Designing a nanobody against a SixA phosphatase family protein

How can a small binder grip a surface where charged and oily side chains lie side by side? This site, on a SixA phosphatase family protein from Thermoproteaceae, spans a helix and nearby strands and loops. It mixes arginines and acidic residues with leucines and a tryptophan, and any polar group that a binder shields from water needs a new partner.

Target sequence: MAEVLHSGKARARQTAEIFSRRLGAPVRKVDGLAPNDDPRIWASRAEALAADVMLVGHLPHLSRLASLLLVGDPQREVVKFRYSGVARLERGEAGWRLAWYVTPDIAP

Starting nanobody: QVQLQESGGGLVQPGGSLRLSCAASGSISRFGAMGWYRQPPGKQREWVATINSRGREYYADSVKGRFAISRDNAKNTVYLQMNDLKPEDTAVYYCNAFDPYGYSWGQGTQVTVSS

Structure prediction before any mutation:
Amino acid sequence: MAEVLHSGKARARQTAEIFSRRLGAPVRKVDGLAPNDDPRIWASRAEALAADVMLVGHLPHLSRLASLLLVGDPQREVVKFRYSGVARLERGEAGWRLAWYVTPDIAP
Amino acid sequence: QVQLQESGGGLVQPGGSLRLSCAASGSISRFGAMGWYRQPPGKQREWVATINSRGREYYADSVKGRFAISRDNAKNTVYLQMNDLKPEDTAVYYCNAFDPYGYSWGQGTQVTVSS
């Protein structure tokens, strides 16, 4: 995990700092992760990533971003995020796929 | 550590065109995504367009069909061609570069669309 990136809002920053300590990855504030930011900002960045990153953001943005990457339509919800839910998306040759999703209610 | 410098702003009449340039102090080939943002007077900075290292272009709905982003890695420059300019396009335009290890903003260039 190269970095934990967050919106700068207090809840997202606090969550990112917790994951940073557990993952041993630096934490950084970035633009484009606010609740109503356009998902195309991070879709463009994610498509060109050379390393794994964690994005700590908000709804509806995270849902729209996941939908845009997974099915090409930010309005077609395919991952139902809940508080503190974590989704892993992987880029393959055929496109993006959801590798796993966990919530506090399911995770040990 | 890469410095970004915007140029090409100015005063233009409605319906006119401008081409913004964002020159980098070093190689831009390592940045996964580069883009343009703008801050209209009295408003928050808003996203305009992004181009990534895979060549994919994204545009905000308000500029789609009027603006074109391009990237020239050999010249270490990103461009924004702005056509059919409207008064609501008046803003300071900022260039941005991103990869997982770096995140840079330019200092901005003023674009004013007024008769």

The structures and effects described here come from a computational model, so they are plausible predictions that no measurement has verified. Residues are numbered sequentially along each chain, not by an antibody scheme. Every mutation is in the nanobody, and each variant is compared with the template, the best design up to that point.

What does F98I do in CDR3? Prediction: It is strongly damaging, and the model cannot place the variant reliably. Binder F98 rests against the target's L5, W42 and R45. Isoleucine is also hydrophobic, but it is shorter and branched near the backbone, so it probably cannot replace the flat ring against these residues.

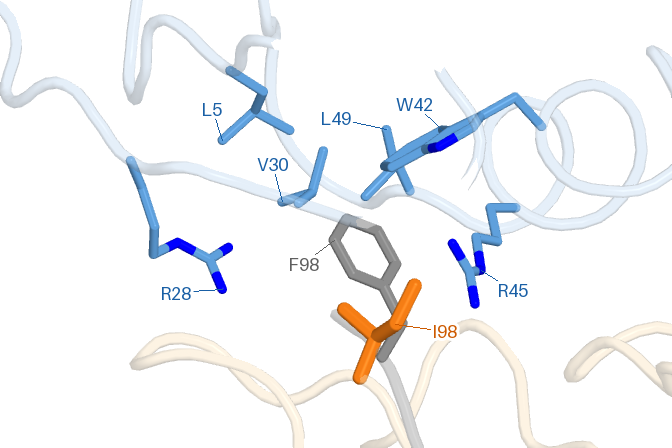
F98I near target L5, W42 and R45, with the old side chain in gray, the new one in orange and target residues in blue. The close-ups each come from a single predicted structure, whose polar contacts are dashed; the text counts only contacts that most of the models share.

How do T50Y and Y58Q in CDR2 fare together with F98V? Prediction: The variant ranks far worse and has no dependable bound structure. In the template, T50 touches target S44, while Y58 lies against target R40 and S44 and hydrogen bonds to E47. Losing the ring at 98 could be enough to explain the result, though the other mutations may contribute.

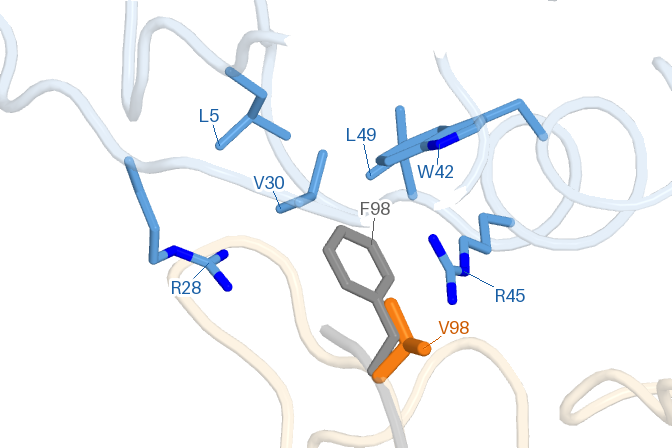
F98V, overlaid on the template's pose, near target L5, W42 and R45.

What follows from Y58F, P100G and Y103N? Prediction: The set is tolerated, with no clear change, and the template stays. F58 gives up the hydrogen bond to target E47 but keeps R40 and S44 and adds A43. G100 retains the backbone bond to target R28 while losing L49. N103 leaves target V30 and hydrogen bonds to D31 and R45, as binder N96 loses its own bond to R45. Gains and losses may simply cancel.

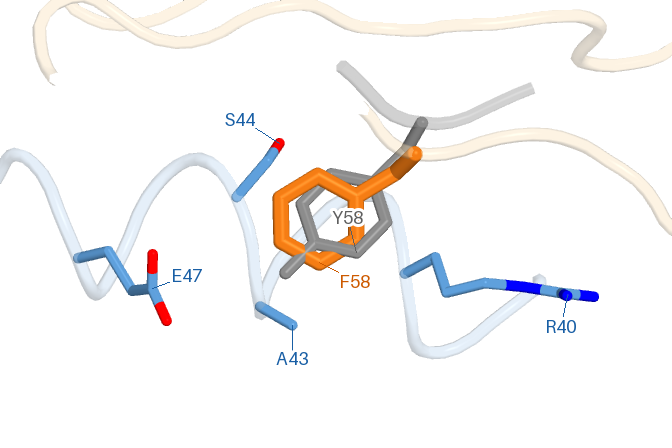
Y58F beside target R40, A43, S44 and E47.

What if Y58F is paired with N52D? Prediction: Binding is expected to weaken greatly, and the binder's position becomes uncertain. N52 in CDR2 hydrogen bonds to target E47 and the backbone of S44, and touches A48. Aspartate cannot donate those bonds and would bring a negative charge close to E47. Since Y58F was tolerated in other company, N52D is the likelier cause.

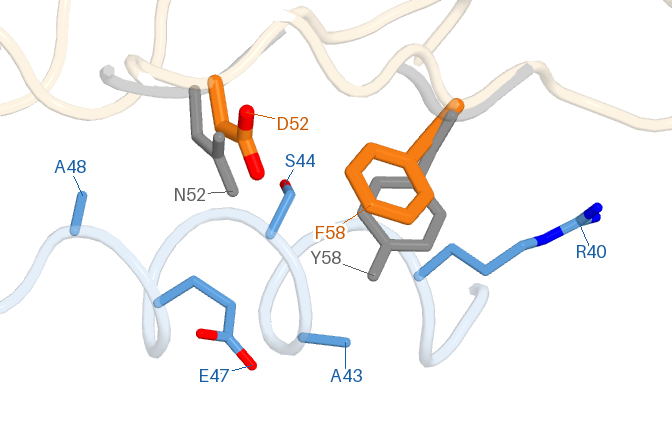
Y58F and N52D near target R40, S44, E47 and A48.

What about A33D in CDR1 with N52Y? Prediction: This pair scores far below the template, with no settled binding geometry. Binder A33 sits against target R45. An aspartate might seem a natural partner for arginine, but it may not fit where a methyl group did. Tyrosine at 52 also replaces a compact hydrogen-bonding amide with a bulky ring, so either mutation could be responsible.

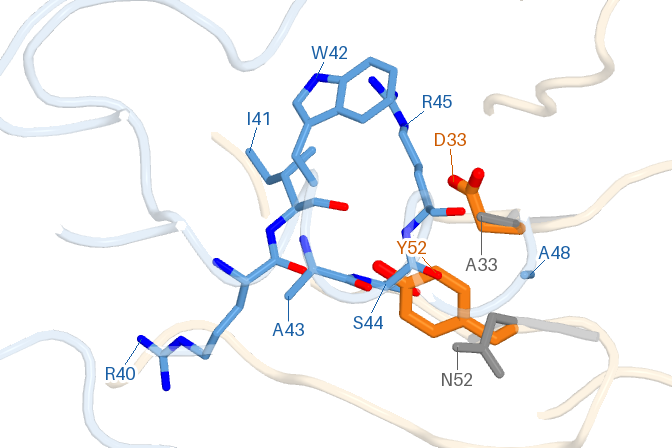
N52Y and A33D, overlaid on the template's pose, near target S44, R45 and A48.

How does the interface respond to N96Y? Prediction: The mutation is predicted to impair binding severely, leaving no trustworthy model of the complex. N96, at the base of CDR3, hydrogen bonds to target R45. That bond disappeared in an earlier variant with no net cost, so crowding by the large ring is a more plausible explanation than the lost bond alone.

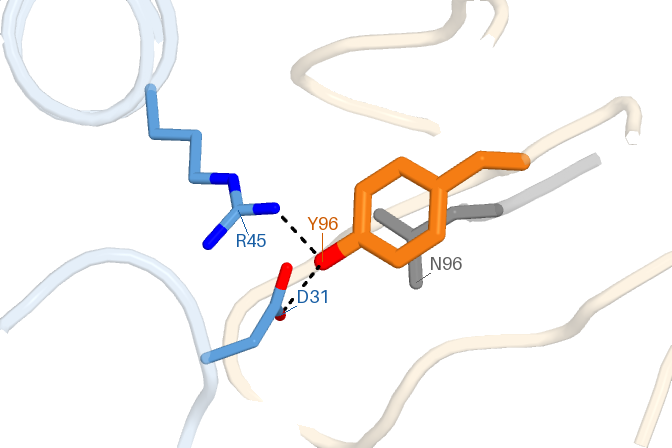
N96Y near target D31 and R45.

What is the effect of R56Q in CDR2? Prediction: It is tolerated, ranking level with the template, which is retained. The salt bridge from binder R56 to target E47 becomes a simple contact. Binder Y58 also loses its bond to E47, and Y103 and W105 lie less closely against target D31. The salt bridge seems to add little, perhaps because water competes for both charges.

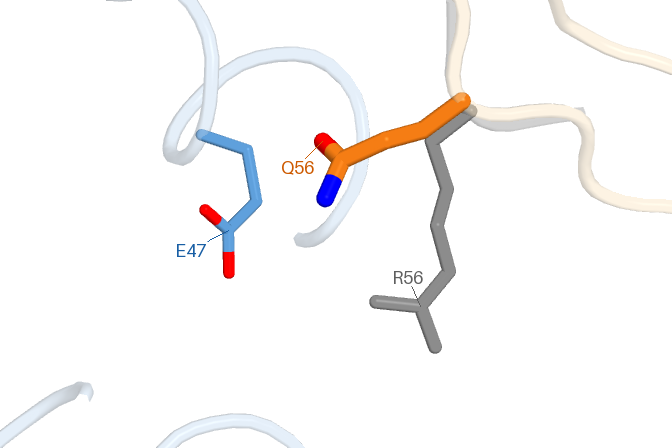
R56Q beside target E47.

What happens with G32V in CDR1 and G102E in CDR3? Prediction: The pair is advantageous, and both mutations enter the template. G32 only grazes target A48, whereas valine nestles against R45, A48 and L49. Binder R54 and R56 also gain contacts with target A48 and E47, respectively. Position 102 stays at the fringe of target R28. Valine filling a nonpolar gap is the more evident explanation, although neither mutation is tested alone.

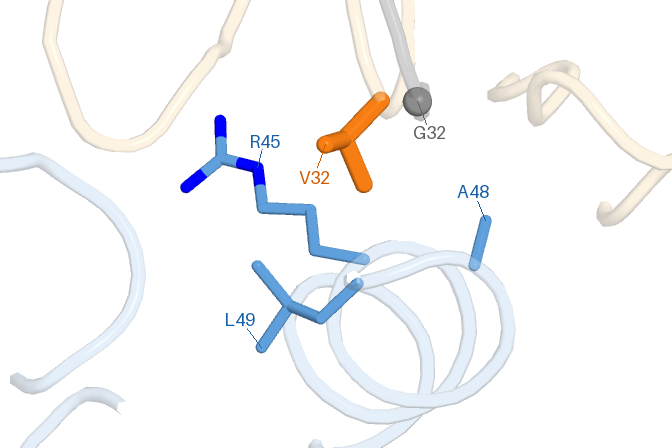
G32V near target R45, A48 and L49.

What does Y103E do in CDR3? Prediction: It is predicted to strengthen binding and is carried forward. Tyrosine lay against target V30 and D31, hydrogen bonding to both the side chain and backbone of D31. Glutamate keeps the backbone bond and forms a salt bridge with target R45. That pairing apparently outweighs the nearby negative charge of D31 and the loss of the bond between D31 and binder Y37.

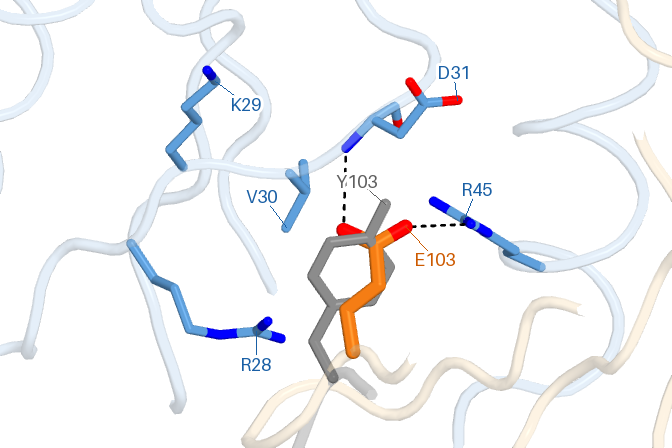
Y103E near target V30, D31 and R45.

How does Y58R combined with F98Y compare? Prediction: It scores about the same, so neither mutation is kept. R58 stays against target R40 and exchanges the S44 contact for a salt bridge with E47. Y98 loses target V30 but preserves L5, W42 and R45. Set beside the isoleucine result, this suggests that an aromatic ring is what matters at 98.

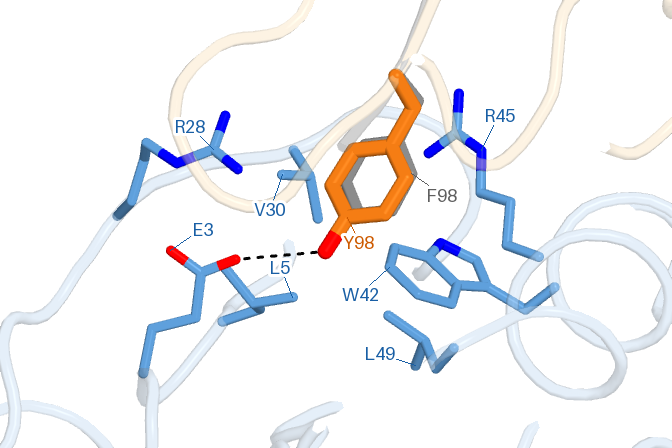
F98Y near target L5, V30, W42 and R45.

What comes of Y58L and Y59H in CDR2? Prediction: They are tolerated without a clear gain, and the template is unchanged. L58 keeps target R40 but loses S44. The backbone bond from position 59 to R40 fades to a marginal contact, while binder N52 and R54 gain interactions with target E47. This part of the interface appears able to rearrange at little cost.

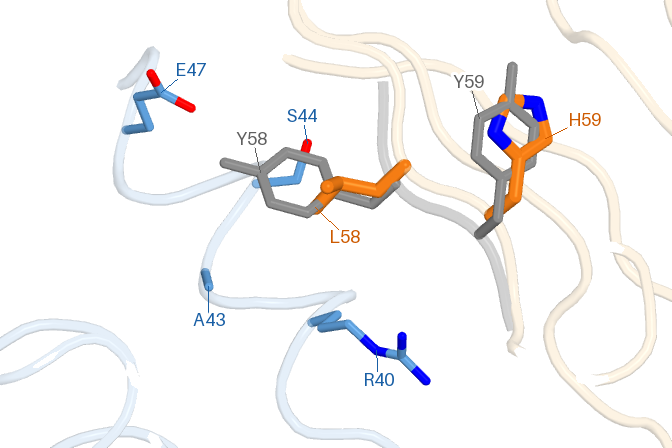
Y58L and Y59H near target R40, S44 and E47.

Where does the combination of Y58Q, F98V and E102S rank? Prediction: It ranks far worse, and no convincing complex emerges. Binder Y58 contacted target R40 and S44, and E102 only brushed R28. Position 58 has accepted several side chains, so suspicion again falls on removing the ring at 98 from target L5, V30, W42 and R45, although the mutations cannot be separated here.

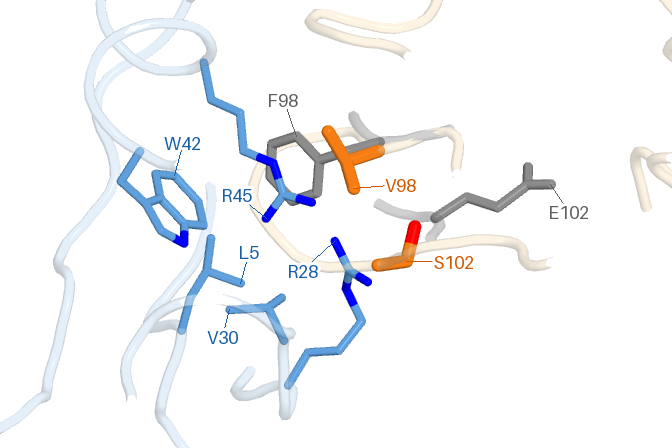
F98V and E102S, overlaid on the template's pose, near target L5, R28, W42 and R45.

What is the result of A33M, R54H and E103K? Prediction: Together they are heavily damaging, and the binding mode is unresolved. Lysine at 103 would turn the salt bridge with target R45 into a repulsion, and methionine at 33 adds bulk beside the same arginine. In CDR2, histidine may not reproduce R54's contact with target A48 or its bond to the E47 backbone. Any of these could contribute.

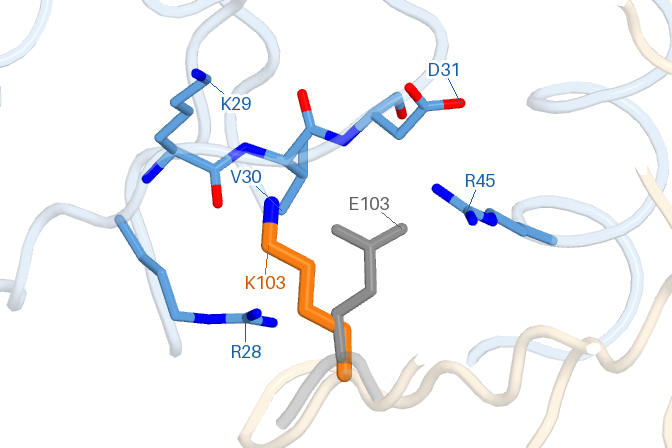
E103K, overlaid on the template's pose, near target D31 and R45.

How do S53W in CDR2 and Y101F in CDR3 perform? Prediction: The variant scores below the template and is set aside. W53 makes fuller contact with target A48 than serine did, F101 touches target E3 as tyrosine did, and binder N52 gains a hydrogen bond to target E47. These contacts do not explain the decline.

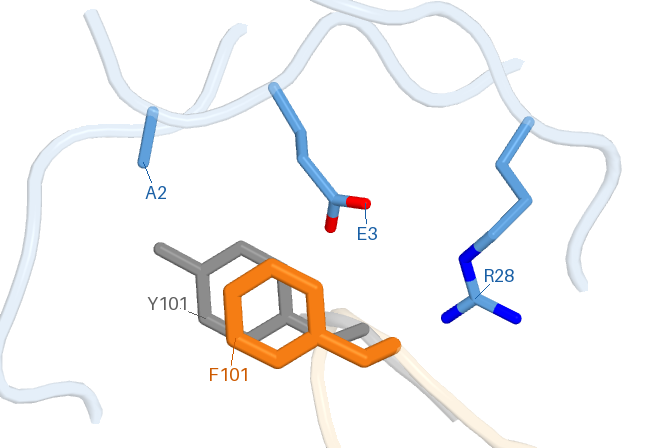
Y101F near target A2, E3 and R28.

What do T50S, R56Y and P100H do together? Prediction: They are predicted to improve binding, and all three join the template. Y56 lies against target E47, which arginine was by now scarcely reaching, while the smaller S50 draws back from S44. H100 trades proline's backbone bond to target R28 and contacts with L49 and V53 for glancing ones. Elsewhere, binder Y37 regains its bond to target D31 and meets I41, Y58 reaches A43, and Y101 leaves E3. The gain may reflect a general resettling, and no single mutation can be credited.

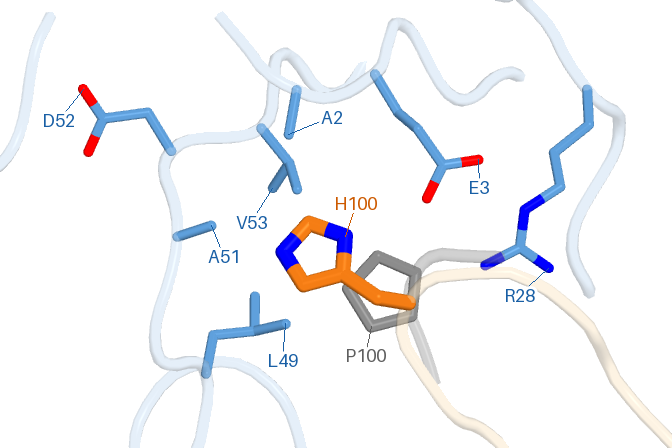
P100H near target E3, R28, L49 and A51.

What if G55Y and E57I in CDR2 accompany H100P? Prediction: The effect is neutral, and the template stands. Positions 55 and 57 make no lasting contact with the target before or after. Proline restores the backbone bond to target R28 and the contacts with L49 and V53. Binder Y101 returns to target E3, but Y37 loses its bond to D31, so the exchanges seem to balance.

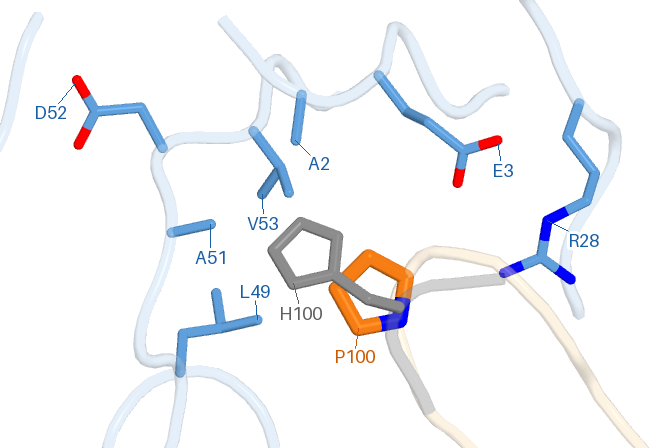
H100P near target R28, L49 and V53.

How does H100P fare alongside D99K in CDR3? Prediction: This variant ranks better and becomes the template. K99 keeps the backbone bond to target R28 that aspartate made, and P100 settles against L49. Binder Y101 now touches target A2 and forms hydrogen bonds with the A2 backbone and, through its own backbone, with E3. Since restoring proline brought no gain in the previous combination, lysine may be helping to reposition the loop, but it shows no salt bridge and is not tested alone.

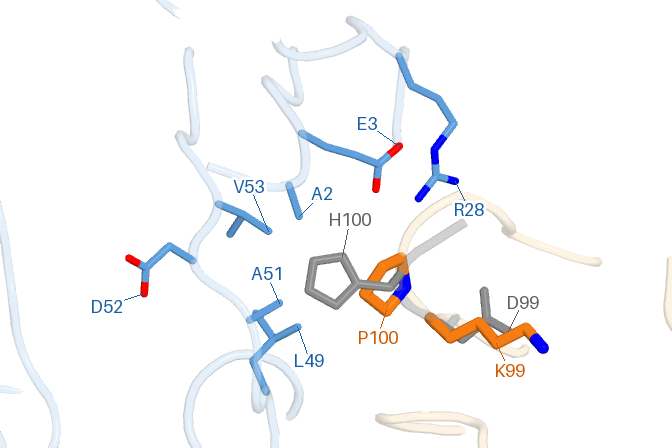
H100P and D99K near target A2, E3, R28 and L49.

What happens with A33P and Y59W? Prediction: Binding is expected to be much weaker, and the model finds no reliable placement. Proline may distort CDR1 where A33 meets target R45, and tryptophan may disturb the backbone bond from position 59 to target R40. Every variant that changes A33 fares badly, but each also carries other mutations.

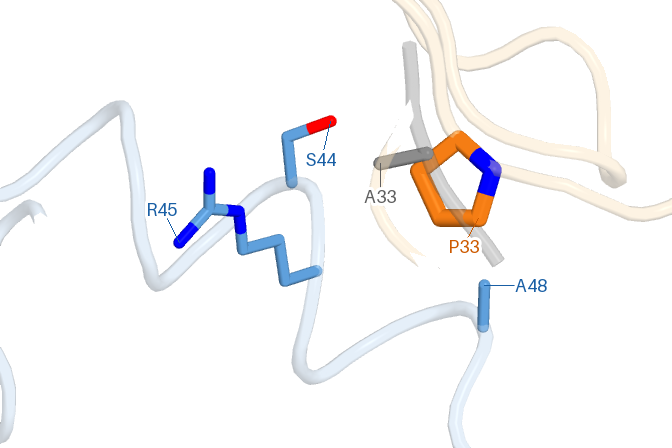
A33P near target S44, R45 and A48.

The best design overall is the variant made with D99K and H100P. It ranks far better than the start and has a confidently predicted interface. With proline restored at 100, its net mutations are G32V, T50S, R56Y, D99K, G102E and Y103E.

Final nanobody: QVQLQESGGGLVQPGGSLRLSCAASGSISRFVAMGWYRQPPGKQREWVASINSRGYEYYADSVKGRFAISRDNAKNTVYLQMNDLKPEDTAVYYCNAFKPYEESWGQGTQVTVSS

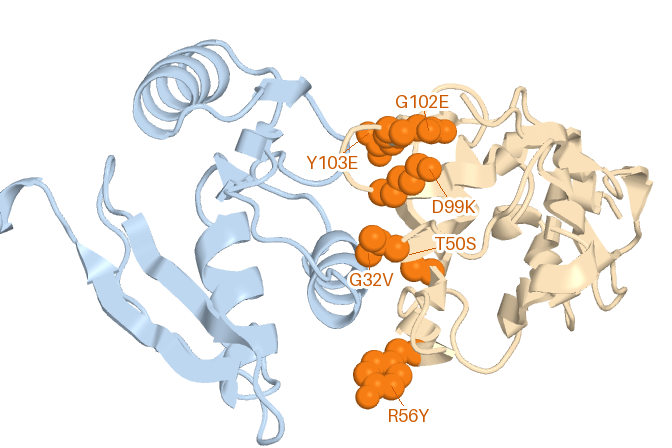
The whole final complex, with the target in pale blue, the binder in pale orange and side chains that differ from the start as orange spheres.

What does this target want from a binder? The predictions favor surrounding target R45 with complementary side chains: an aromatic ring at 98 that also meets L5 and W42, glutamate at 103 for a salt bridge, and a compact asparagine at 96. They also support valine at 32 against target A48 and L49, with a small alanine at 33, though the evidence for both comes from combined mutations.

Along the target helix, the predictions favor keeping binder N52 as a hydrogen-bond donor to the S44 backbone. The framework supplies further contacts, with binder W47 against target D38, R40 and I41, binder D61 paired with R40, and binder Y37, R45 and W105 around target D31. CDR3 positions 99 to 101 reach target R28, A2 and E3, largely through backbone hydrogen bonds. Positions 56, 58 and 100 accept varied side chains, and salt bridges from 56 or 58 to target E47 show no clear benefit.

The predictions argue against a branched aliphatic residue at 98 or a bulky ring at 96. With less certainty, they also disfavor aspartate or tyrosine at 52, replacing alanine at 33, and a positive charge at 103.